Researcher: A tyrosine on a loop marks this site on a transcriptional regulator, alongside helices bearing lysine and arginine. The binder is an antibody Fv, numbered sequentially along each chain.

Target: MSKPTDEEIIQVLRDHGNCMTYVVTHWLRDNYKGIKTNYVLRRLKKLEVEGKVKRVKSSYAVQICWEVVQ

Starting design: VH: EVQLVQSGAEVKKPGASVKVSCKASGYDFEDYNIHWVRQAPGQGLEWIGGIGPFLDDKKYRQKFQGRVTMTADTSTSTVYMELSSLRSEDTAVYYCARFPQEISPDSNPEDSYVWGQGTLVTVSS VL: DVQVTQSPSSLSASVGDRVTITCRSSQSLVLFENINLLSWYLHKPGKAPQLLIYEASNRASGVPDRFSGSGSGTDFTLTISSLQPEDFATYYCMQILTYPFTFGQGTKVEIK

The two are predicted to dock like this:
Amino acid sequence: MSKPTDEEIIQVLRDHGNCMTYVVTHWLRDNYKGIKTNYVLRRLKKLEVEGKVKRVKSSYAVQICWEVVQ
Amino acid sequence: EVQLVQSGAEVKKPGASVKVSCKASGYDFEDYNIHWVRQAPGQGLEWIGGIGPFLDDKKYRQKFQGRVTMTADTSTSTVYMELSSLRSEDTAVYYCARFPQEISPDSNPEDSYVWGQGTLVTVSS
Amino acid sequence: DVQVTQSPSSLSASVGDRVTITCRSSQSLVLFENINLLSWYLHKPGKAPQLLIYEASNRASGVPDRFSGSGSGTDFTLTISSLQPEDFATYYCMQILTYPFTFGQGTKVEIK
Repeated sequence: MSKPTDEEIIQVLRDHGNCMTYVVTHWLRDNYKGIKTNYVLRRLKKLEVEGKVKRVKSSYAVQICWEVVQ
Repeated sequence: EVQLVQSGAEVKKPGASVKVSCKASGYDFEDYNIHWVRQAPGQGLEWIGGIGPFLDDKKYRQKFQGRVTMTADTSTSTVYMELSSLRSEDTAVYYCARFPQEISPDSNPEDSYVWGQGTLVTVSS
Repeated sequence: DVQVTQSPSSLSASVGDRVTITCRSSQSLVLFENINLLSWYLHKPGKAPQLLIYEASNRASGVPDRFSGSGSGTDFTLTISSLQPEDFATYYCMQILTYPFTFGQGTKVEIK
């Protein structure tokens, strides 16, 4: 099964604004039917280390919300 | 193996401060917040607050706001909780704990729940 | 803030009894329509709290199958089907959906 690229993950956040991890995964499932939230989370964490995304406040304690670093 | 190992018991006088440490191992320290929970003698469990290792991402229960400070040192994978202006009712066992941070419809978060061994803080004259 | 209220505060029971403890939340604890962020702990003096049940109904690894959790939304139940000597302890429910995290006040289970 193909997997989204990191640029496609960033593009979800550009297109839809700040998203929780599972929401990013939901949007990616339009083109990647089997994609798992855990995979997307691992990529978002790598992008965070690279300074390309950051965490922002979330309504729920058990959800991580992401923003593109402009 | 994921572990949270706390500093040893403390005896303090009223009006002093106490700083308890919680050293994390066996996971990526930056992936989870660390929380503090206490139990005073004859009382229930009470959440004090939590800290994320990134950013100034701290949450304190309102009754501790102004008396509690939580800090994280990513170089040692250690969280600290400092409680100031101690009173006798602050005598308790203090636990650090890790809880799920990211829950999704396709996850099983059982492994996210981890507790430290507890630290007895005694406040007495 | 989400209040979580346990009932009863204490109970006396004999080995072999069925024990039921309830937990009621002031707000729904449901995420994604089917994940209830309510856990149950066993706590004995001198030990860290032991996770029994997570997400309302999932038994943690190593927890005996006499422990079960049920309920959704605001009403939750921990059941011990046949109480054993090691089960005399204080039990807590806890919610982690929103800050501040809150525990029930505890249920002390004592030998009759």

How do they meet?

Modeller: That tyrosine, target Y60, and its neighbour A61 lie against the light chain. Heavy-chain CDR-H3 reaches target T21, R29, T37, L41 and V62 through I64. All structures and outcomes here come from computation, not measurement.

Researcher: With the starting design as our template, what does heavy-chain S112->V do?

Modeller: It gives a far better predicted binder, which becomes the template. Neither side chain at this CDR-H3 position steadily touches the target. Elsewhere, heavy-chain Q101 gains a hydrogen bond to target K45, and heavy-chain P105 and D106 settle against target Y22 and T37, while light-chain L37 leaves target V62. Valine may act indirectly, by shaping the loop.

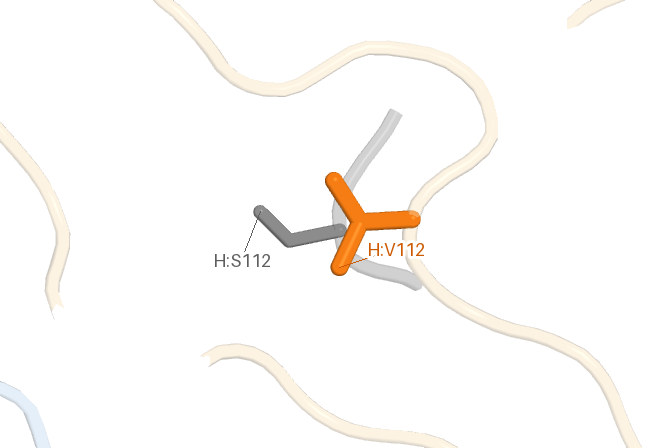
Heavy-chain S112->V, old side chain gray and new orange, with no target residue (blue in other close-ups) near enough to draw. Dashes in these pictures mark polar contacts in a single prediction; the text counts only contacts that most of the models share.

Researcher: What about heavy-chain Q101->L and P105->V in CDR-H3?

Modeller: The pair is predicted to be very harmful. Leucine touches target K45 and I64 but cannot make glutamine's hydrogen bonds to K45 and R55. Valine loses proline's contacts with target Y22 and T37. Either loss could matter.

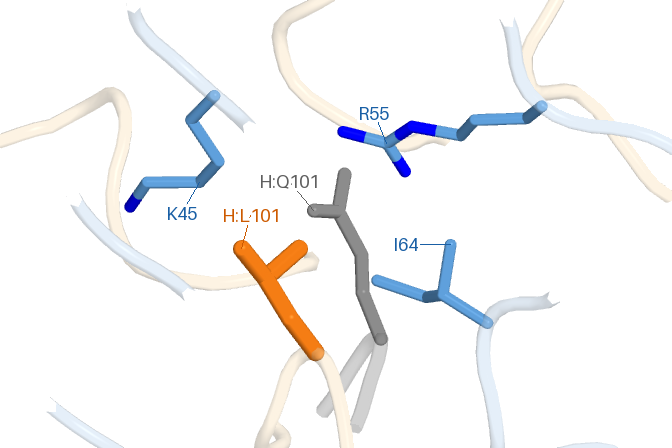
Heavy-chain Q101->L with target K45, R55 and I64.

Researcher: And heavy-chain S104->Q with light-chain F32->S?

Modeller: This candidate is predicted to bind more weakly. Glutamine in CDR-H3 keeps the contact with target T37 and adds N38, but serine in CDR-L1 gives up the ring's packing against target Y22 and Q63. That is a plausible cost, though the substitutions are not separated.

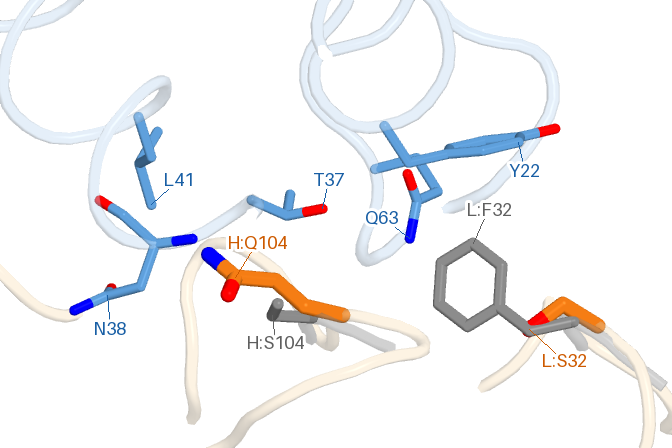
Heavy-chain S104->Q and light-chain F32->S with target Y22, T37, N38 and Q63.

Researcher: How does heavy-chain Q101->Y fare with light-chain L97->V?

Modeller: The predicted effect is strongly negative. Tyrosine hydrogen-bonds to target K45 and touches I64, but the bond to R55 goes. Valine in CDR-L3 preserves leucine's contacts with target Y60 and A61. New salt bridges from heavy-chain D28 and D31 to target R42 do not compensate, so engaging R55 may matter more.

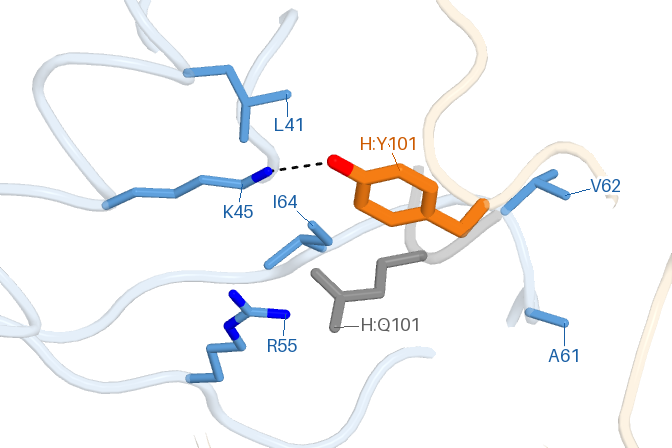
Heavy-chain Q101->Y with target K45, R55 and I64.

Researcher: What of heavy-chain S104->N with light-chain L97->I?

Modeller: They are predicted to be harmless but no improvement, so the template stays. Asparagine rests against target T37 as serine does. Isoleucine keeps both the packing with target Y60 and the backbone hydrogen bond with A61.

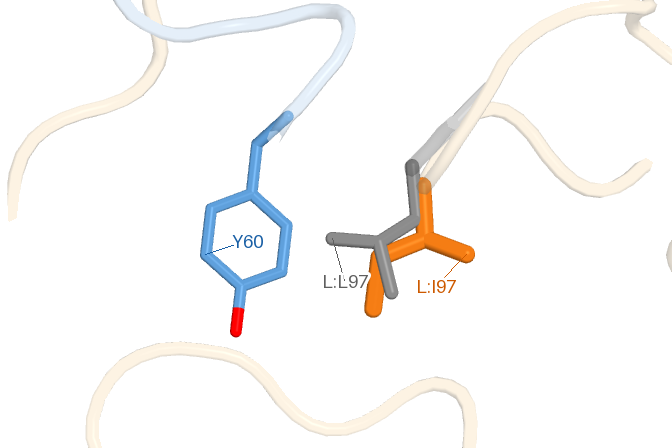
Light-chain L97->I beside target Y60.

Researcher: And heavy-chain F54->Y with E102->F?

Modeller: That is a far poorer predicted binder, with no reliable placement on the target. In the template, F54 in CDR-H2 lies against target E48 and R55, while E102 in CDR-H3 hydrogen-bonds to target T21 and the I64 backbone. Phenylalanine's side chain cannot make those bonds, which may contribute.

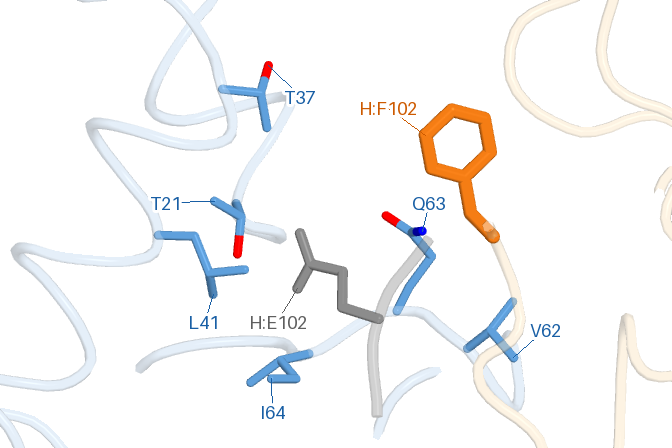
Heavy-chain E102->F laid onto the template's pose, near target T21, L41 and I64.

Researcher: What happens with heavy-chain I103->L and light-chain Y99->E?

Modeller: They are predicted to destabilize the complex greatly. In the template, I103 in CDR-H3 meets target V62 and Q63, and Y99 in CDR-L3 covers target A61. A charge may be unwelcome beside that alanine, but the candidate's position is too uncertain to read its contacts.

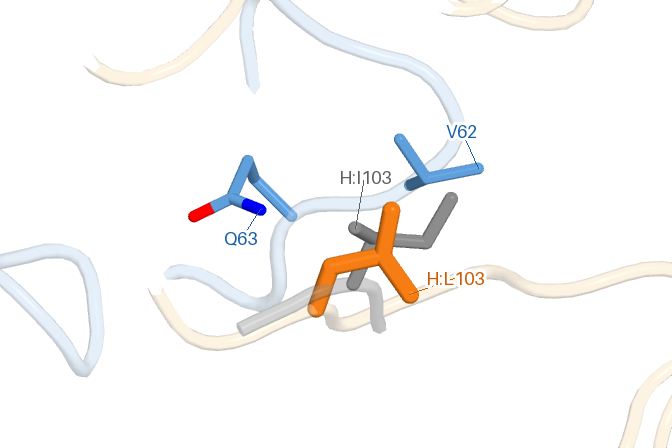
Heavy-chain I103->L laid onto the template's pose, near target V62 and Q63.

Researcher: And heavy-chain I103->L alone?

Modeller: It is a poorer predicted binder. Leucine retains the packing against target V62 and the backbone's bonds to V62 and Q63. However, heavy-chain D106 loses its packing with target T37, and heavy-chain S107 its hydrogen bond to target N38. Isoleucine, branched closer to the backbone, may hold the loop better.

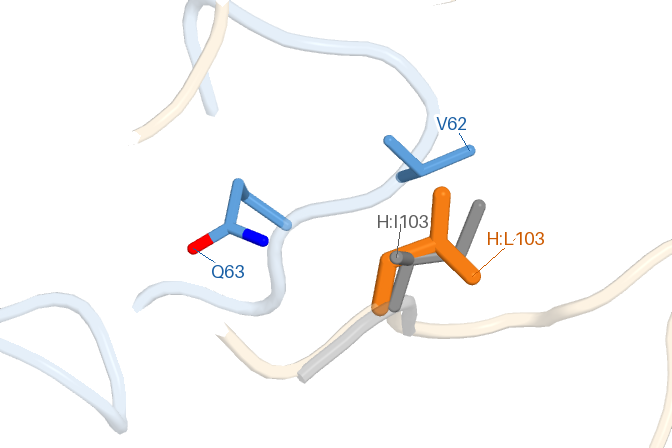
Heavy-chain I103->L with target V62 and Q63.

Researcher: What does heavy-chain E102->D do?

Modeller: Its predicted effect is negative. Aspartate still hydrogen-bonds to target T21 and touches L41 and I64, but loses the packing against T21 and the bond to the I64 backbone. With charge unchanged, glutamate's extra reach seems to matter.

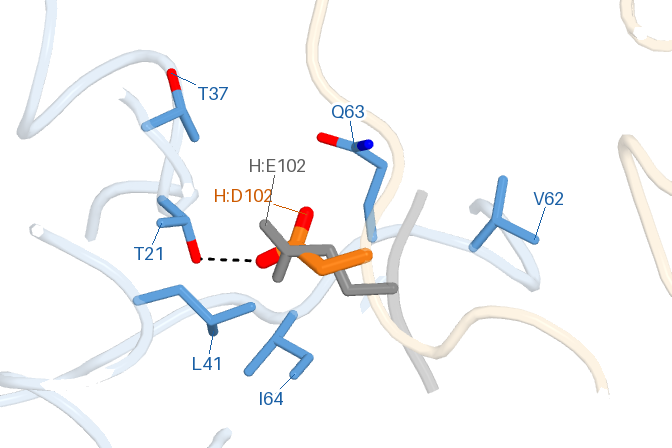
Heavy-chain E102->D with target T21, L41 and I64.

Researcher: How about light-chain F32->I?

Modeller: Predicted binding is about the same, and the template stays. Isoleucine keeps the contact with target Y22 while losing Q63, suggesting that a nonpolar side chain can serve here without being aromatic.

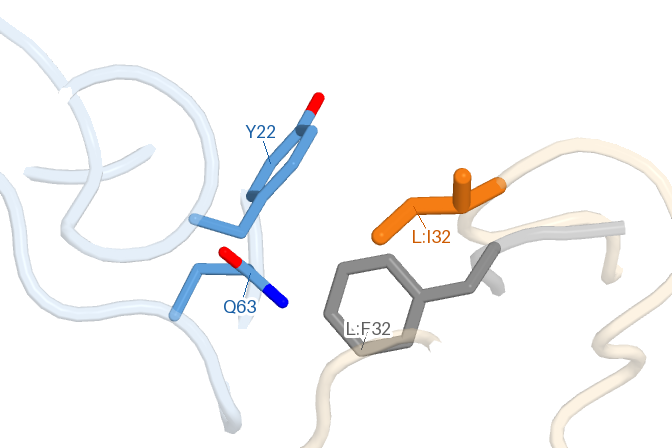
Light-chain F32->I with target Y22 and Q63.

Researcher: And light-chain T98->V with Y99->G in CDR-L3?

Modeller: This candidate is predicted to bind far more weakly. Valine, like threonine, only grazes target S59 through A61. Glycine removes the ring that covers A61, leaving a glancing contact, and may loosen the loop. It is the likelier cause, though not isolated.

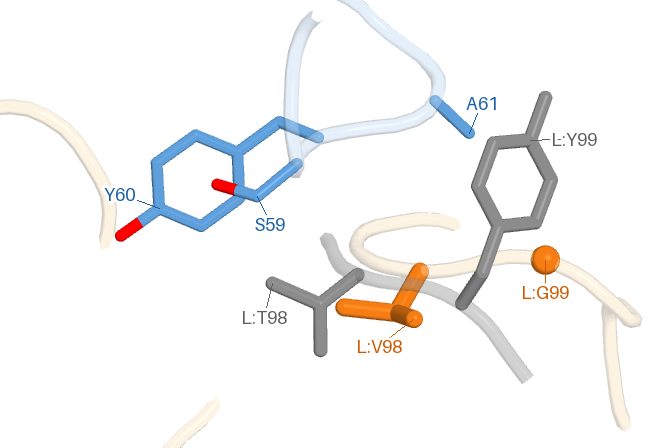
Light-chain T98->V and Y99->G with target S59, Y60 and A61.

Researcher: What about light-chain L97->A?

Modeller: It is predicted to be harmful. Alanine still touches target Y60 and keeps the backbone bond with A61, but presumably offers the ring less surface than leucine or isoleucine. Elsewhere, heavy-chain E102 loses its packing with target I64, and a new salt bridge from heavy-chain D57 to target R55 does not make up the difference.

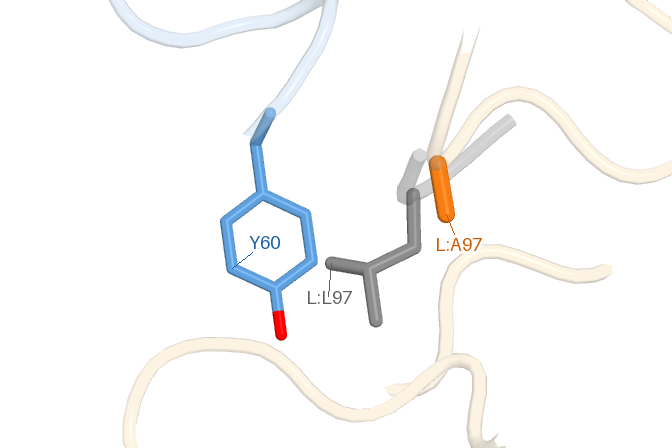
Light-chain L97->A beside target Y60.

Researcher: And heavy-chain L55->T with Q101->E?

Modeller: The pair is predicted to bind more tightly, and this candidate becomes the template. Threonine in CDR-H2 touches target R55, whereas leucine has no steady partner. Glutamate trades glutamine's hydrogen bonds to target K45 and R55 for a salt bridge to R55 and a backbone bond with Q63. Pairing opposite charges plausibly helps, even though heavy-chain D31 loses its salt bridge to target K45, but neither substitution can take sole credit.

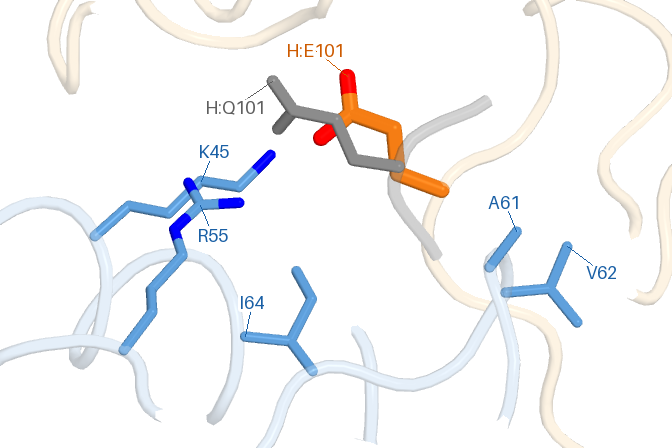
Heavy-chain Q101->E with target K45, R55 and I64.

Researcher: What of heavy-chain D31->H with E101->T?

Modeller: They are predicted to destabilize the complex severely, leaving no dependable pose. In the template, the backbone of D31 in CDR-H1 hydrogen-bonds to target K45, and E101 pairs with target R55. Removing both negative charges beside these basic residues may explain it.

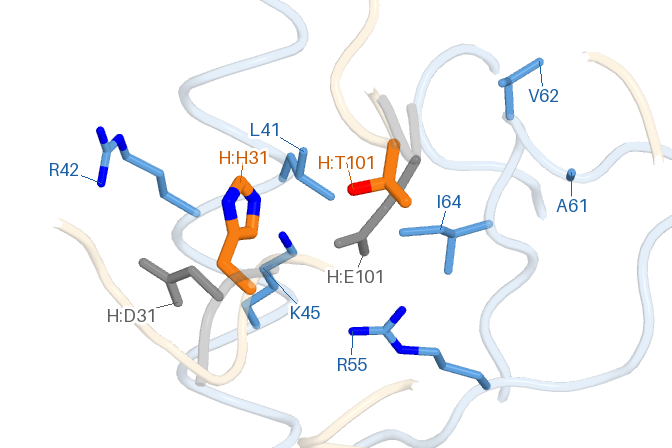
Heavy-chain D31->H and E101->T laid onto the template's pose, near target R42, K45 and R55.

Researcher: And heavy-chain E30->V with light-chain F32->I?

Modeller: The predicted effect is neutral, so neither is kept. Valine in CDR-H1 brushes target V49, where glutamate has no steady contact. Isoleucine exchanges the ring's contact with target Y22 for a faint one with Q63, so touching Y22 seems dispensable in this candidate.

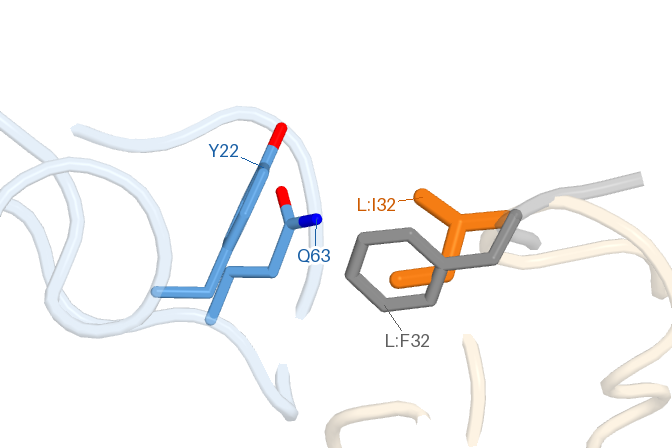
Light-chain F32->I near target Y22 and Q63.

Researcher: Which design comes out best overall?

Modeller: The one carrying heavy-chain L55->T, Q101->E and S112->V. It is a far better predicted binder than the start, with moderate confidence in its modelled interface.

Final design: VH: EVQLVQSGAEVKKPGASVKVSCKASGYDFEDYNIHWVRQAPGQGLEWIGGIGPFTDDKKYRQKFQGRVTMTADTSTSTVYMELSSLRSEDTAVYYCARFPEEISPDSNPEDVYVWGQGTLVTVSS VL: DVQVTQSPSSLSASVGDRVTITCRSSQSLVLFENINLLSWYLHKPGKAPQLLIYEASNRASGVPDRFSGSGSGTDFTLTISSLQPEDFATYYCMQILTYPFTFGQGTKVEIK

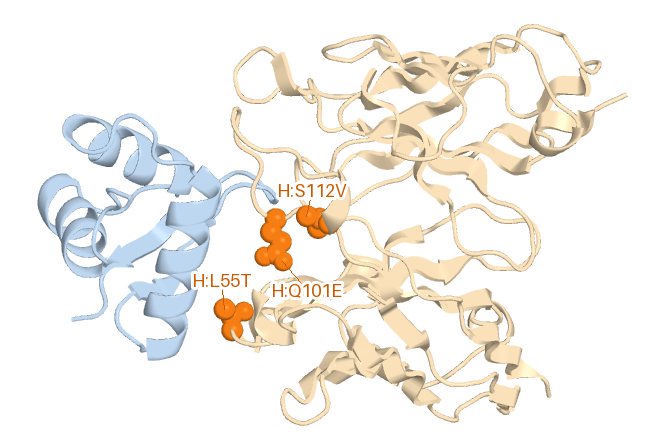
The final complex, target pale blue and binder pale orange, with side chains that differ from the start as orange spheres.

Researcher: So what does this target want from a binder?

Modeller: The predictions favor an acidic CDR-H3: heavy-chain E101 facing target R55, with heavy-chain T55 nearby; heavy-chain E102 reaching target T21 and the I64 backbone; and heavy-chain D106, never varied, pairing with target R29. They prefer isoleucine at heavy-chain 103 against target V62, and valine at heavy-chain 112, apparently for loop support.

Around target Y60 and A61, they favor leucine or isoleucine at light-chain 97 and keeping light-chain Y99, while light-chain 32 accepts phenylalanine or isoleucine. They disfavor shortening heavy-chain E102 or trimming light-chain L97 to alanine. Judging only from paired substitutions, they also disfavor leucine, tyrosine or threonine at heavy-chain 101, and glycine or glutamate at light-chain 99.